# A minibinder on the helices of shikimate kinase

The starting design was a helical minibinder of 64 residues, modelled against shikimate kinase from Flavobacteriales. All structures and binding outcomes described here come from prediction, and none was measured.

Target sequence: MEMCLKVFLTNIQCFECKSMVKQLFLVGYMGAGKTSTAKALSLRTGHPMIDLDEEFERREGISISDLFEQEGEATFRSKESSLLLDIAGCSSFPIVSCGGGIMANRENVQVMKAHGFVVWIDTPFEEILERLRSNPGKRPLLAAMGYPMDEYQLRAHYEHRRADYANSDERIGELTEEALQALANRINRGA

Starting binder sequence: MSNLSPEEKREEIRRRLREGIREGRLKTEADRFAYFGELLEELGIEDPEERIAAWSIFWDFFPF

Folding the sequences together gives this model.
Amino acid sequence: MEMCLKVFLTNIQCFECKSMVKQLFLVGYMGAGKTSTAKALSLRTGHPMIDLDEEFERREGISISDLFEQEGEATFRSKESSLLLDIAGCSSFPIVSCGGGIMANRENVQVMKAHGFVVWIDTPFEEILERLRSNPGKRPLLAAMGYPMDEYQLRAHYEHRRADYANSDERIGELTEEALQALANRINRGA
Amino acid sequence: MSNLSPEEKREEIRRRLREGIREGRLKTEADRFAYFGELLEELGIEDPEERIAAWSIFWDFFPF
Repeated sequence: MEMCLKVFLTNIQCFECKSMVKQLFLVGYMGAGKTSTAKALSLRTGHPMIDLDEEFERREGISISDLFEQEGEATFRSKESSLLLDIAGCSSFPIVSCGGGIMANRENVQVMKAHGFVVWIDTPFEEILERLRSNPGKRPLLAAMGYPMDEYQLRAHYEHRRADYANSDERIGELTEEALQALANRINRGA
Repeated sequence: MSNLSPEEKREEIRRRLREGIREGRLKTEADRFAYFGELLEELGIEDPEERIAAWSIFWDFFPF
């Protein structure tokens, strides 16, 4: 809080504050590897990361899937946007792993771009499907679909989401050491 | 009905989804999935690419 407050108090000149504190927002479909990528970047750079889905659940005291069931998607999306606003521009978390649906809201995209760089972790659908079959977790869409998963239904949803992720600043199809280092350099500014 | 082109099937899907909405039959995810499953069977949509295209229309109507 003190760091964020100090930045706001001294930031009459927005351009300098933004150029000094630049967050990296990782977006992509469920199962794409956003959180594992964020953790790898955190280890490489020494900068803290935050997972917005985990932070959401910590603040609400229930899982996202349970919130969907109890209060509906619209309530979740509204609270997700509020959480994004709290985290965007906060210098304590330069690396932010975002939920799979966060880019569907144009205002969220604008907020992220105002405070940093949006990177799409573009994992192929076949790899996503394999991961979800191995560990489906408590994901709202999968709970609504039921079992067994309908591959074609899921592929169509994945393809719909790609239109949202295309609004990102950068797309990474394979997380190579070169790609990881390039992202790390953006966080360190001048590395 | 077996004579519909892929484009005509897609138009019929859109018409039937609008009709289901007007009739109040598509309020919950469960209702939507059941309605759509029956529609795919009725239209004989079994080909993988046709099924993906049909589900794409569904997601246009009911984003998640």

The binder's third helix lay along the target helix running through Y152, Q153, R155, A156, H157 and H160. Its second helix reached the target's A144 and M145, and its terminal F64 rested against the target's F68, P140 and L141. Throughout, positions up to 64 belong to the binder and higher numbers to the target. Each candidate was made from the running best, initially the starting design, and compared with it.

## Candidate 1: W59F + F64W

The binder's W59 packed against L141, Q153, A156, H157 and H160 and hydrogen-bonded to the Q153 backbone. F64, besides its packing, made backbone hydrogen bonds to H157 and R161.

With the two rings exchanged, the modelled interface deteriorated. W64 gained a hydrogen bond to E73 and reached A144 and M145, but left F68 and P140. F59 bonded to H160 through its backbone but lost L141 and the bond to Q153. Phenylalanine lacks tryptophan's ring NH, which may account for part of the loss.

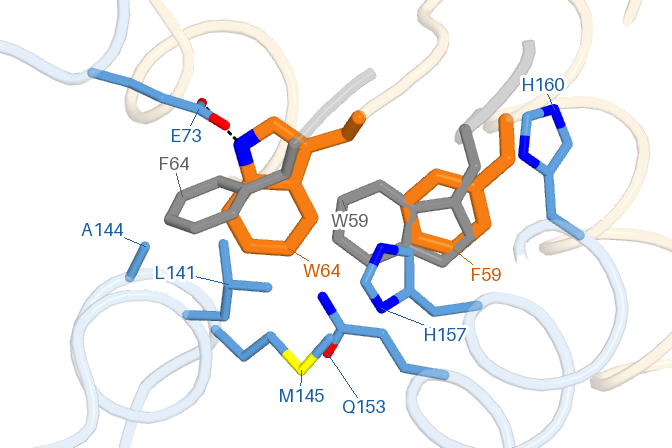
W59F + F64W near the target's E73, L141, Q153 and H157, with old side chains gray, new ones orange and target residues blue. Throughout, dashed lines are the polar contacts of just the one model drawn; the description keeps to bonds found in a majority of the models.

## Candidate 2: E7A + I52E + F58Y

Of these binder residues, only I52 touched the target consistently, packing on Y152, R155 and A156.

The candidate was predicted to bind far more weakly, and no reliable pose emerged. Pressing a charged glutamate against a ring and a methyl group could be costly, even with R155 nearby, though the other changes may have disturbed the binder itself.

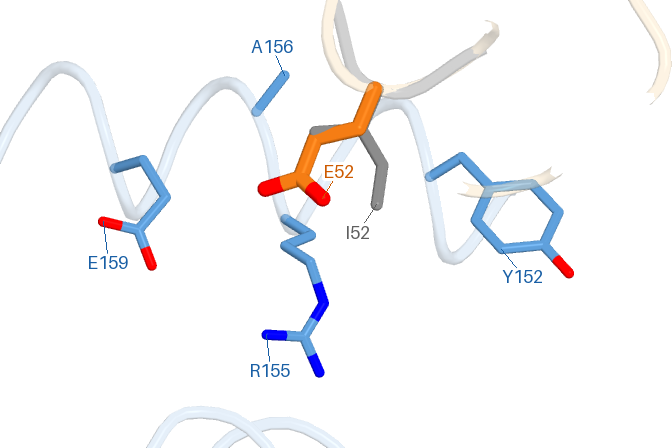
I52E laid onto the earlier design's pose, beside the target's Y152, R155, A156 and E159.

## Candidate 3: F33R + I52K

F33, on the binder's second helix, covered A144 and M145, while I52 lay against Y152, R155 and A156.

The modelled interface deteriorated sharply. The binder adopted a different pose, in which neither new residue held a contact with the target. Positive charges probably suited these largely nonpolar patches poorly.

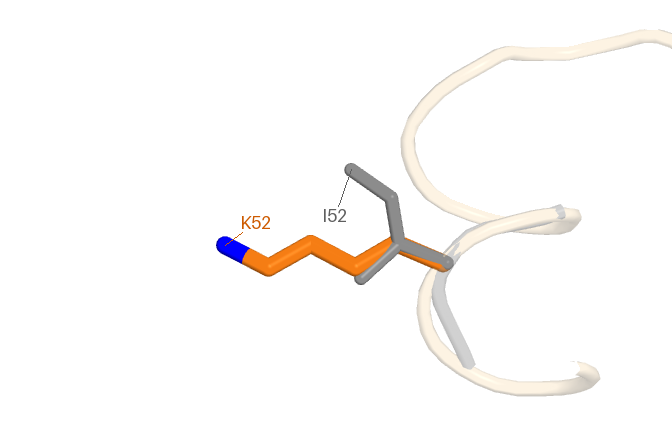
I52K with the old binder laid onto the new pose, where no target residue is close enough to be drawn.

## Candidate 4: P48I + S56H + F64N

The binder's P48 rested on Y152, the backbone of S56 bonded to H160, and F64 lay against F68, P140 and L141.

Predicted binding was much weaker, and the placement became uncertain. Asparagine offers little to a hydrophobic patch, and histidine may have crowded the space beside H160.

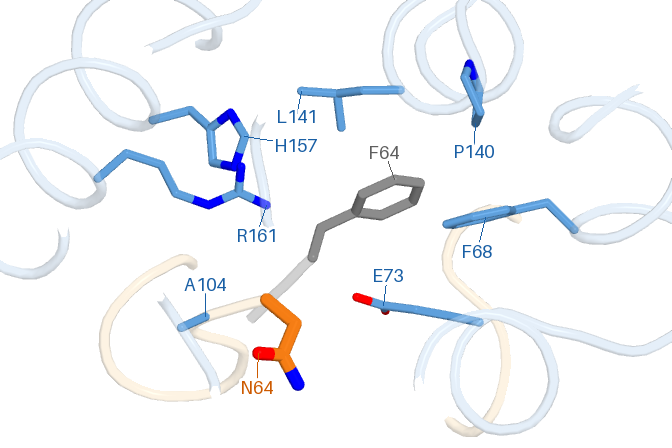
F64N among the target's F68, P140, L141, H157 and R161.

## Candidate 5: W59P + P63T + F64Y

W59 spanned the target surface from L141 to H160. In the binder's tail, P63 only grazed E73 and F64 met F68, P140 and L141.

The modelled interface deteriorated severely, leaving no dependable pose. Proline at 59 is a likely cause, since it removes a broad ring and interrupts helical hydrogen bonding, but the tail changes cannot be excluded.

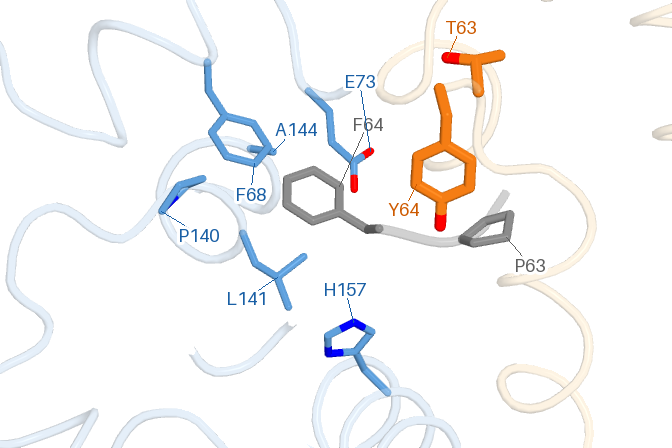
P63T + F64Y laid onto the earlier design's pose, near the target's F68, E73, P140 and L141.

## Candidate 6: I52Q + W55M

These neighbors on the binder's third helix both leaned on Y152, with I52 also touching R155 and A156, and W55 touching Q153.

The pair was predicted to bind far more weakly, and the model could not settle on an arrangement. Flexible side chains, one of them polar, probably covered Y152 less well than a branched hydrocarbon and a rigid ring.

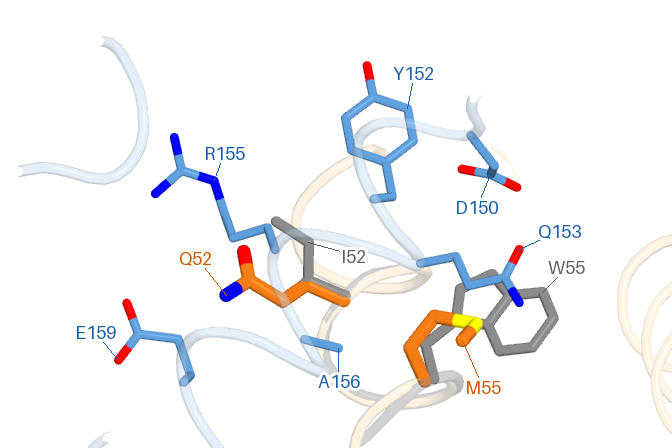
I52Q + W55M laid onto the earlier design's pose, beside the target's Y152, Q153, R155 and A156.

## Candidate 7: D60G + F64P

The binder's D60 hydrogen-bonded to H160, and the backbone of F64 to H157 and R161.

The modelled interface deteriorated. G60 hardly reached H160, although S56 gained a bond there. P64 lay against H157, H160 and R161, keeping the R161 bond but losing the one to H157 and the packing on F68, P140 and L141. I52 also slipped off A156. The new contacts apparently did not repay these losses.

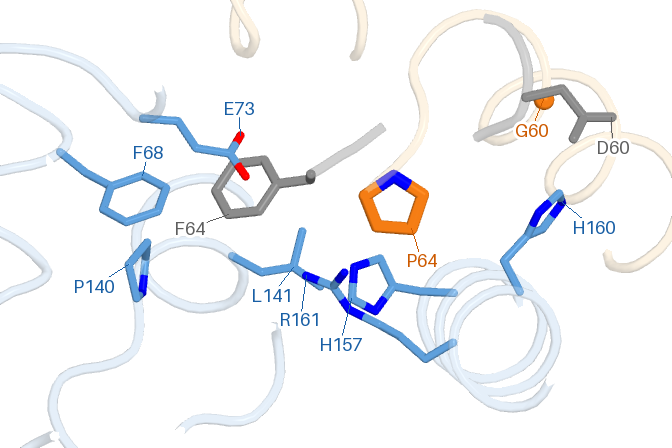
D60G + F64P near the target's L141, H157, H160 and R161.

## Candidate 8: E29R + P48D + F64L

At the ends of the interface, the binder's E29 touched A144, P48 touched Y152, and F64 packed on F68, P140 and L141.

The modelled interface improved, and this candidate became the running best. R29 hydrogen-bonded to the A144 backbone, and D48 to Y152, each retaining the earlier packing. L64 settled on L141 and A144 with its backbone bonds intact. W59 traded L141 for M145, and the salt bridge from R51 to the target's D150 disappeared.

Arginine can donate a hydrogen bond to a backbone carbonyl, and aspartate can accept one from a tyrosine hydroxyl. These pairings and the leucine's fit may all have helped, but their shares cannot be separated.

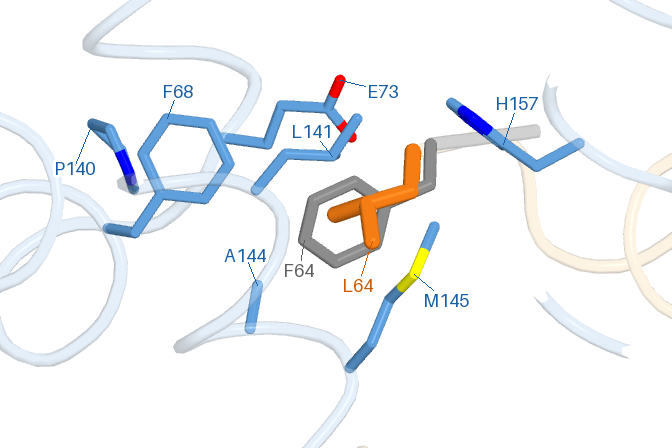
F64L among the target's F68, P140, L141, A144 and M145.

## Candidate 9: F33H + W55Y + W59F

In the new running best, F33 touched M145 and W55 touched Y152 and Q153. W59 stretched from M145 to H160, still bonded to the Q153 backbone.

Binding was predicted to be much weaker, with no trustworthy pose. Each replacement was aromatic but smaller, suggesting that ring size and the placement of polar atoms mattered more than aromatic character alone.

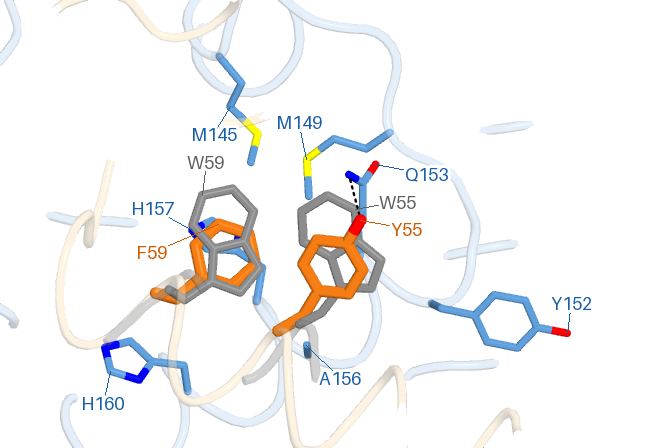
W55Y + W59F beside the target's M145, Y152, Q153, H157 and H160.

## Candidate 10: F33Y + I52V

The binder's F33 lay on M145, and I52 on Y152, R155 and A156.

This candidate was predicted to bind more tightly and became the running best, carrying R29, D48 and L64 with it. Y33 packed on both A144 and M145 and hydrogen-bonded to the A144 backbone, where R29 now only packed. V52 kept the same partners as isoleucine, and L64 gained M145. The tyrosine hydroxyl plausibly added a polar anchor without sacrificing the ring, although the smaller valine may also have eased the fit.

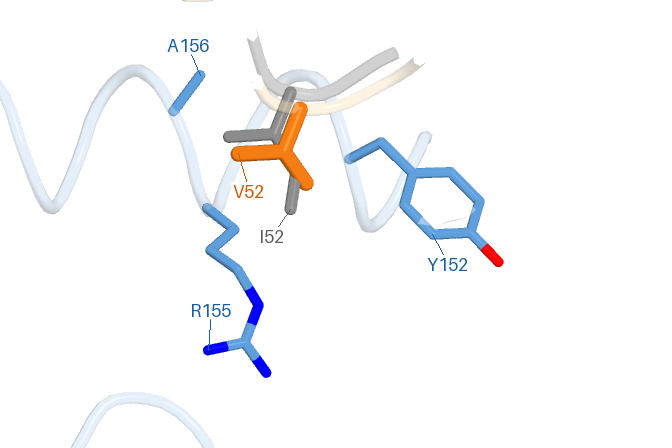
I52V against the target's Y152, R155 and A156.

## Candidate 11: R29P + Y33F + S56A

The binder's R29 and Y33 both met A144, the tyrosine through a hydrogen bond, while the S56 backbone bonded to H160.

The modelled interface deteriorated markedly. P29 had no lasting contact, F33 retained only M145, and A56 merely brushed A156. L64 lost M145 as well. Releasing A144 probably contributed, alongside the lost H160 bond and possible strain from proline in the second helix.

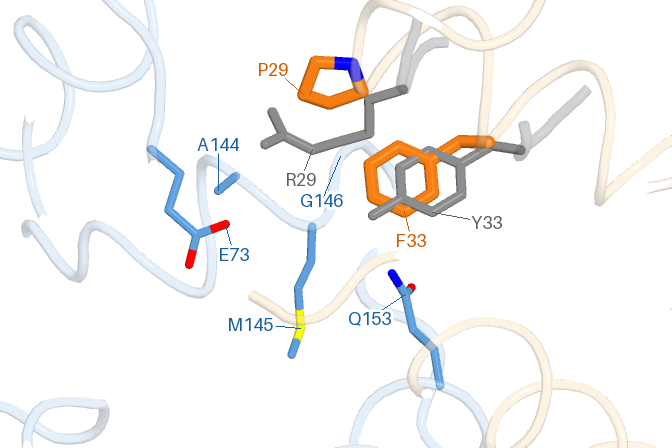
R29P + Y33F near the target's A144, M145 and G146.

## Candidate 12: R29K + R51A + V52T

R29 packed on A144, while the binder's R51 and V52 both lay against Y152.

Predicted binding fell steeply, and the binder could not be placed with confidence. Threonine resembles valine in shape but puts a hydroxyl on a nonpolar contact, and alanine lacks arginine's reach. Either could have loosened the hold on Y152, and lysine may have contributed too.

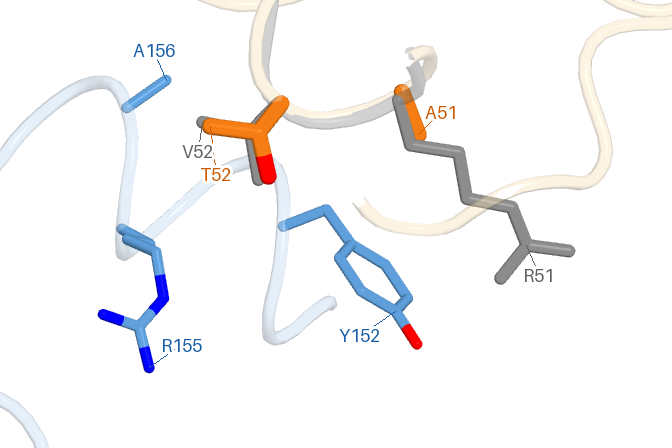
R51A + V52T laid onto the earlier design's pose, beside the target's Y152, R155 and A156.

## Candidate 13: W59F + D60S + L64R

The binder's W59 bonded to the Q153 backbone and D60 to H160, while L64 covered L141, A144 and M145.

The modelled interface deteriorated greatly and yielded no convincing pose. Beyond the loss of the tryptophan and aspartate, a positive charge at 64 was probably ill suited to a hydrophobic patch bordering R161.

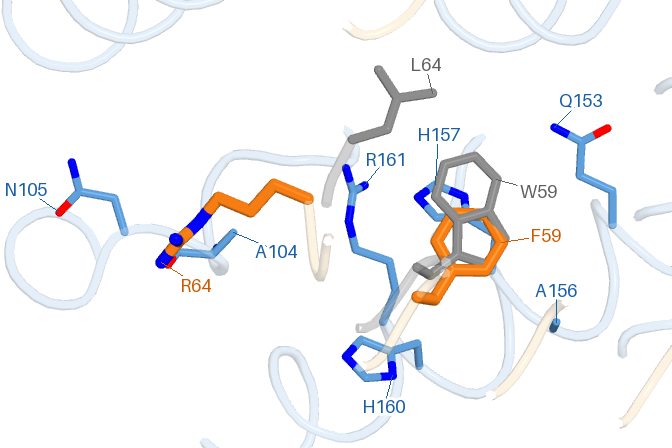
W59F + L64R with the target's A104, N105, Q153, H157 and R161.

## Candidate 14: R29Y + R51P + L64G

The binder's R29 touched A144, R51 touched Y152, and L64 packed on L141, A144 and M145.

The result was predicted to bind far more weakly, with its position unresolved. Proline could have distorted the third helix, and glycine left no side chain for the hydrophobic patch. The tyrosine's part was unclear.

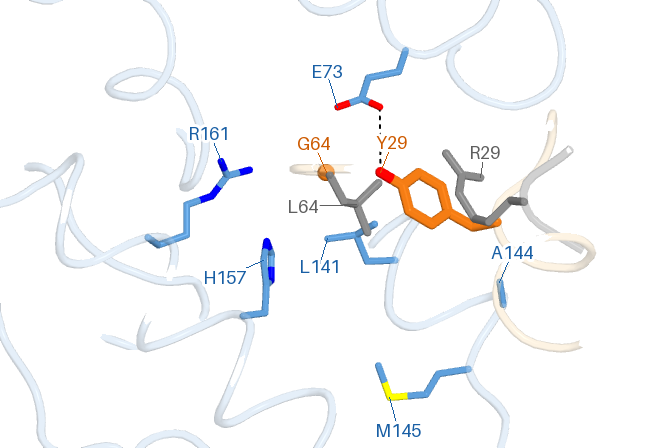
R29Y + L64G near the target's L141, A144, M145 and H157.

## Candidate 15: R29Q + R51T + V52I

R29 lay on A144, R51 on Y152, and V52 on Y152, R155 and A156.

The modelled interface deteriorated substantially. T51 and I52 kept those partners and L64 picked up F68, but Q29 made no stable contact, and Y33 lost both its bond and its packing to A144. Since isoleucine had been tolerated earlier, detachment of the second helix from A144 is the likelier explanation, though no change was tested alone.

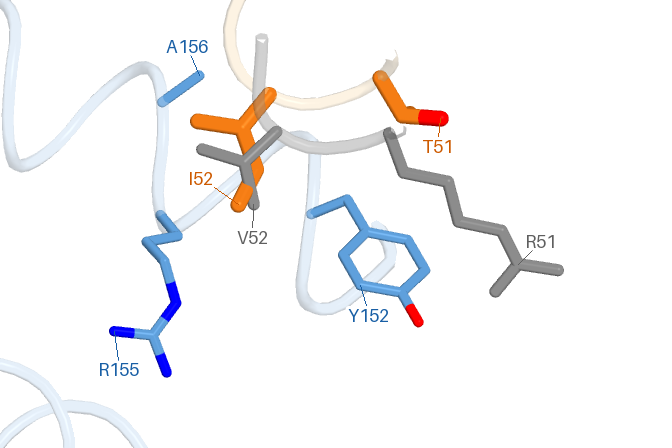
R51T + V52I against the target's Y152, R155 and A156.

## Candidate 16: Y33Q + R51I

The binder's Y33 covered A144 and M145 and bonded to the A144 backbone, and R51 packed on Y152.

Much weaker binding was predicted, without a well-defined pose. Glutamine can donate a hydrogen bond but offers M145 no ring, and a short branched residue at 51 may lie less well along Y152.

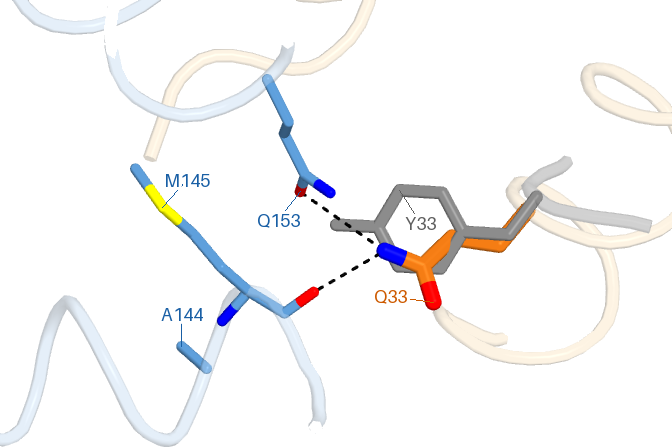
Y33Q beside the target's A144, M145 and Q153.

## Candidate 17: W55V + S56L + L64Y

W55 rested on Y152 and Q153, the S56 backbone bonded to H160, and L64 sat on L141, A144 and M145.

The modelled interface deteriorated heavily, and no credible placement remained. Valine probably left a gap where tryptophan had been, while the bulkier residues at 56 and 64 may have crowded the target.

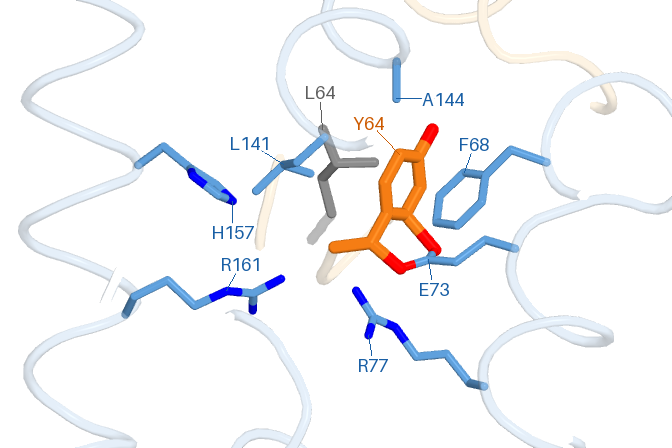
L64Y among the target's F68, E73, L141, A144 and R161.

## What the target wants from a binder

The best design overall was candidate 10, carrying E29R + F33Y + P48D + I52V + F64L. Its modelled interface was confident and greatly improved over the start.

Final binder sequence: MSNLSPEEKREEIRRRLREGIREGRLKTRADRYAYFGELLEELGIEDDEERVAAWSIFWDFFPL

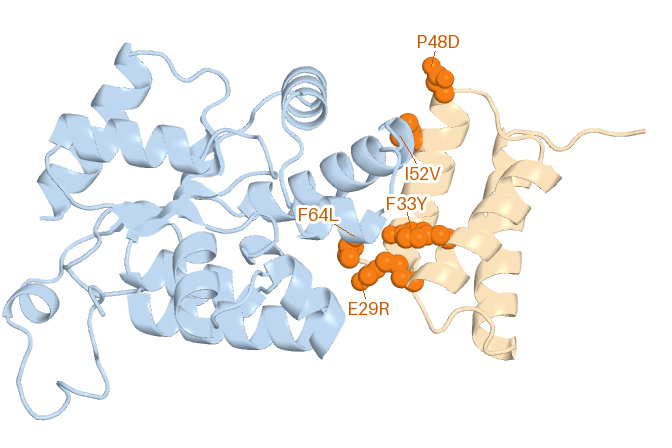
The whole final complex, with the target pale blue, the binder pale orange and the side chains that differ from the start as orange spheres.

Because every candidate combined changes, preferences at single positions are inferences. Along the target's Y152 to H160 helix, the predictions favor a small branched hydrocarbon at binder position 52 and tryptophans at 55 and 59, the latter bonding to the Q153 backbone. Around this core, they favor aspartate at 48 and arginine at 51 against Y152, and a small serine at 56 with aspartate at 60 beside H160.

On the target's L141, A144 and M145 patch, the predictions favor arginine at 29, tyrosine at 33 for both packing and a bond to the A144 backbone, and leucine at 64, whose own backbone holds H157 and R161.

They disfavor polar or charged side chains at 52, smaller replacements for either tryptophan, loss of the ring at 33, and prolines introduced within the helices. At 64, candidates with polar, charged, very small or larger aromatic residues all fared worse in the models. What the predictions favor overall is close nonpolar packing, with hydrogen bonds added where they leave that packing intact.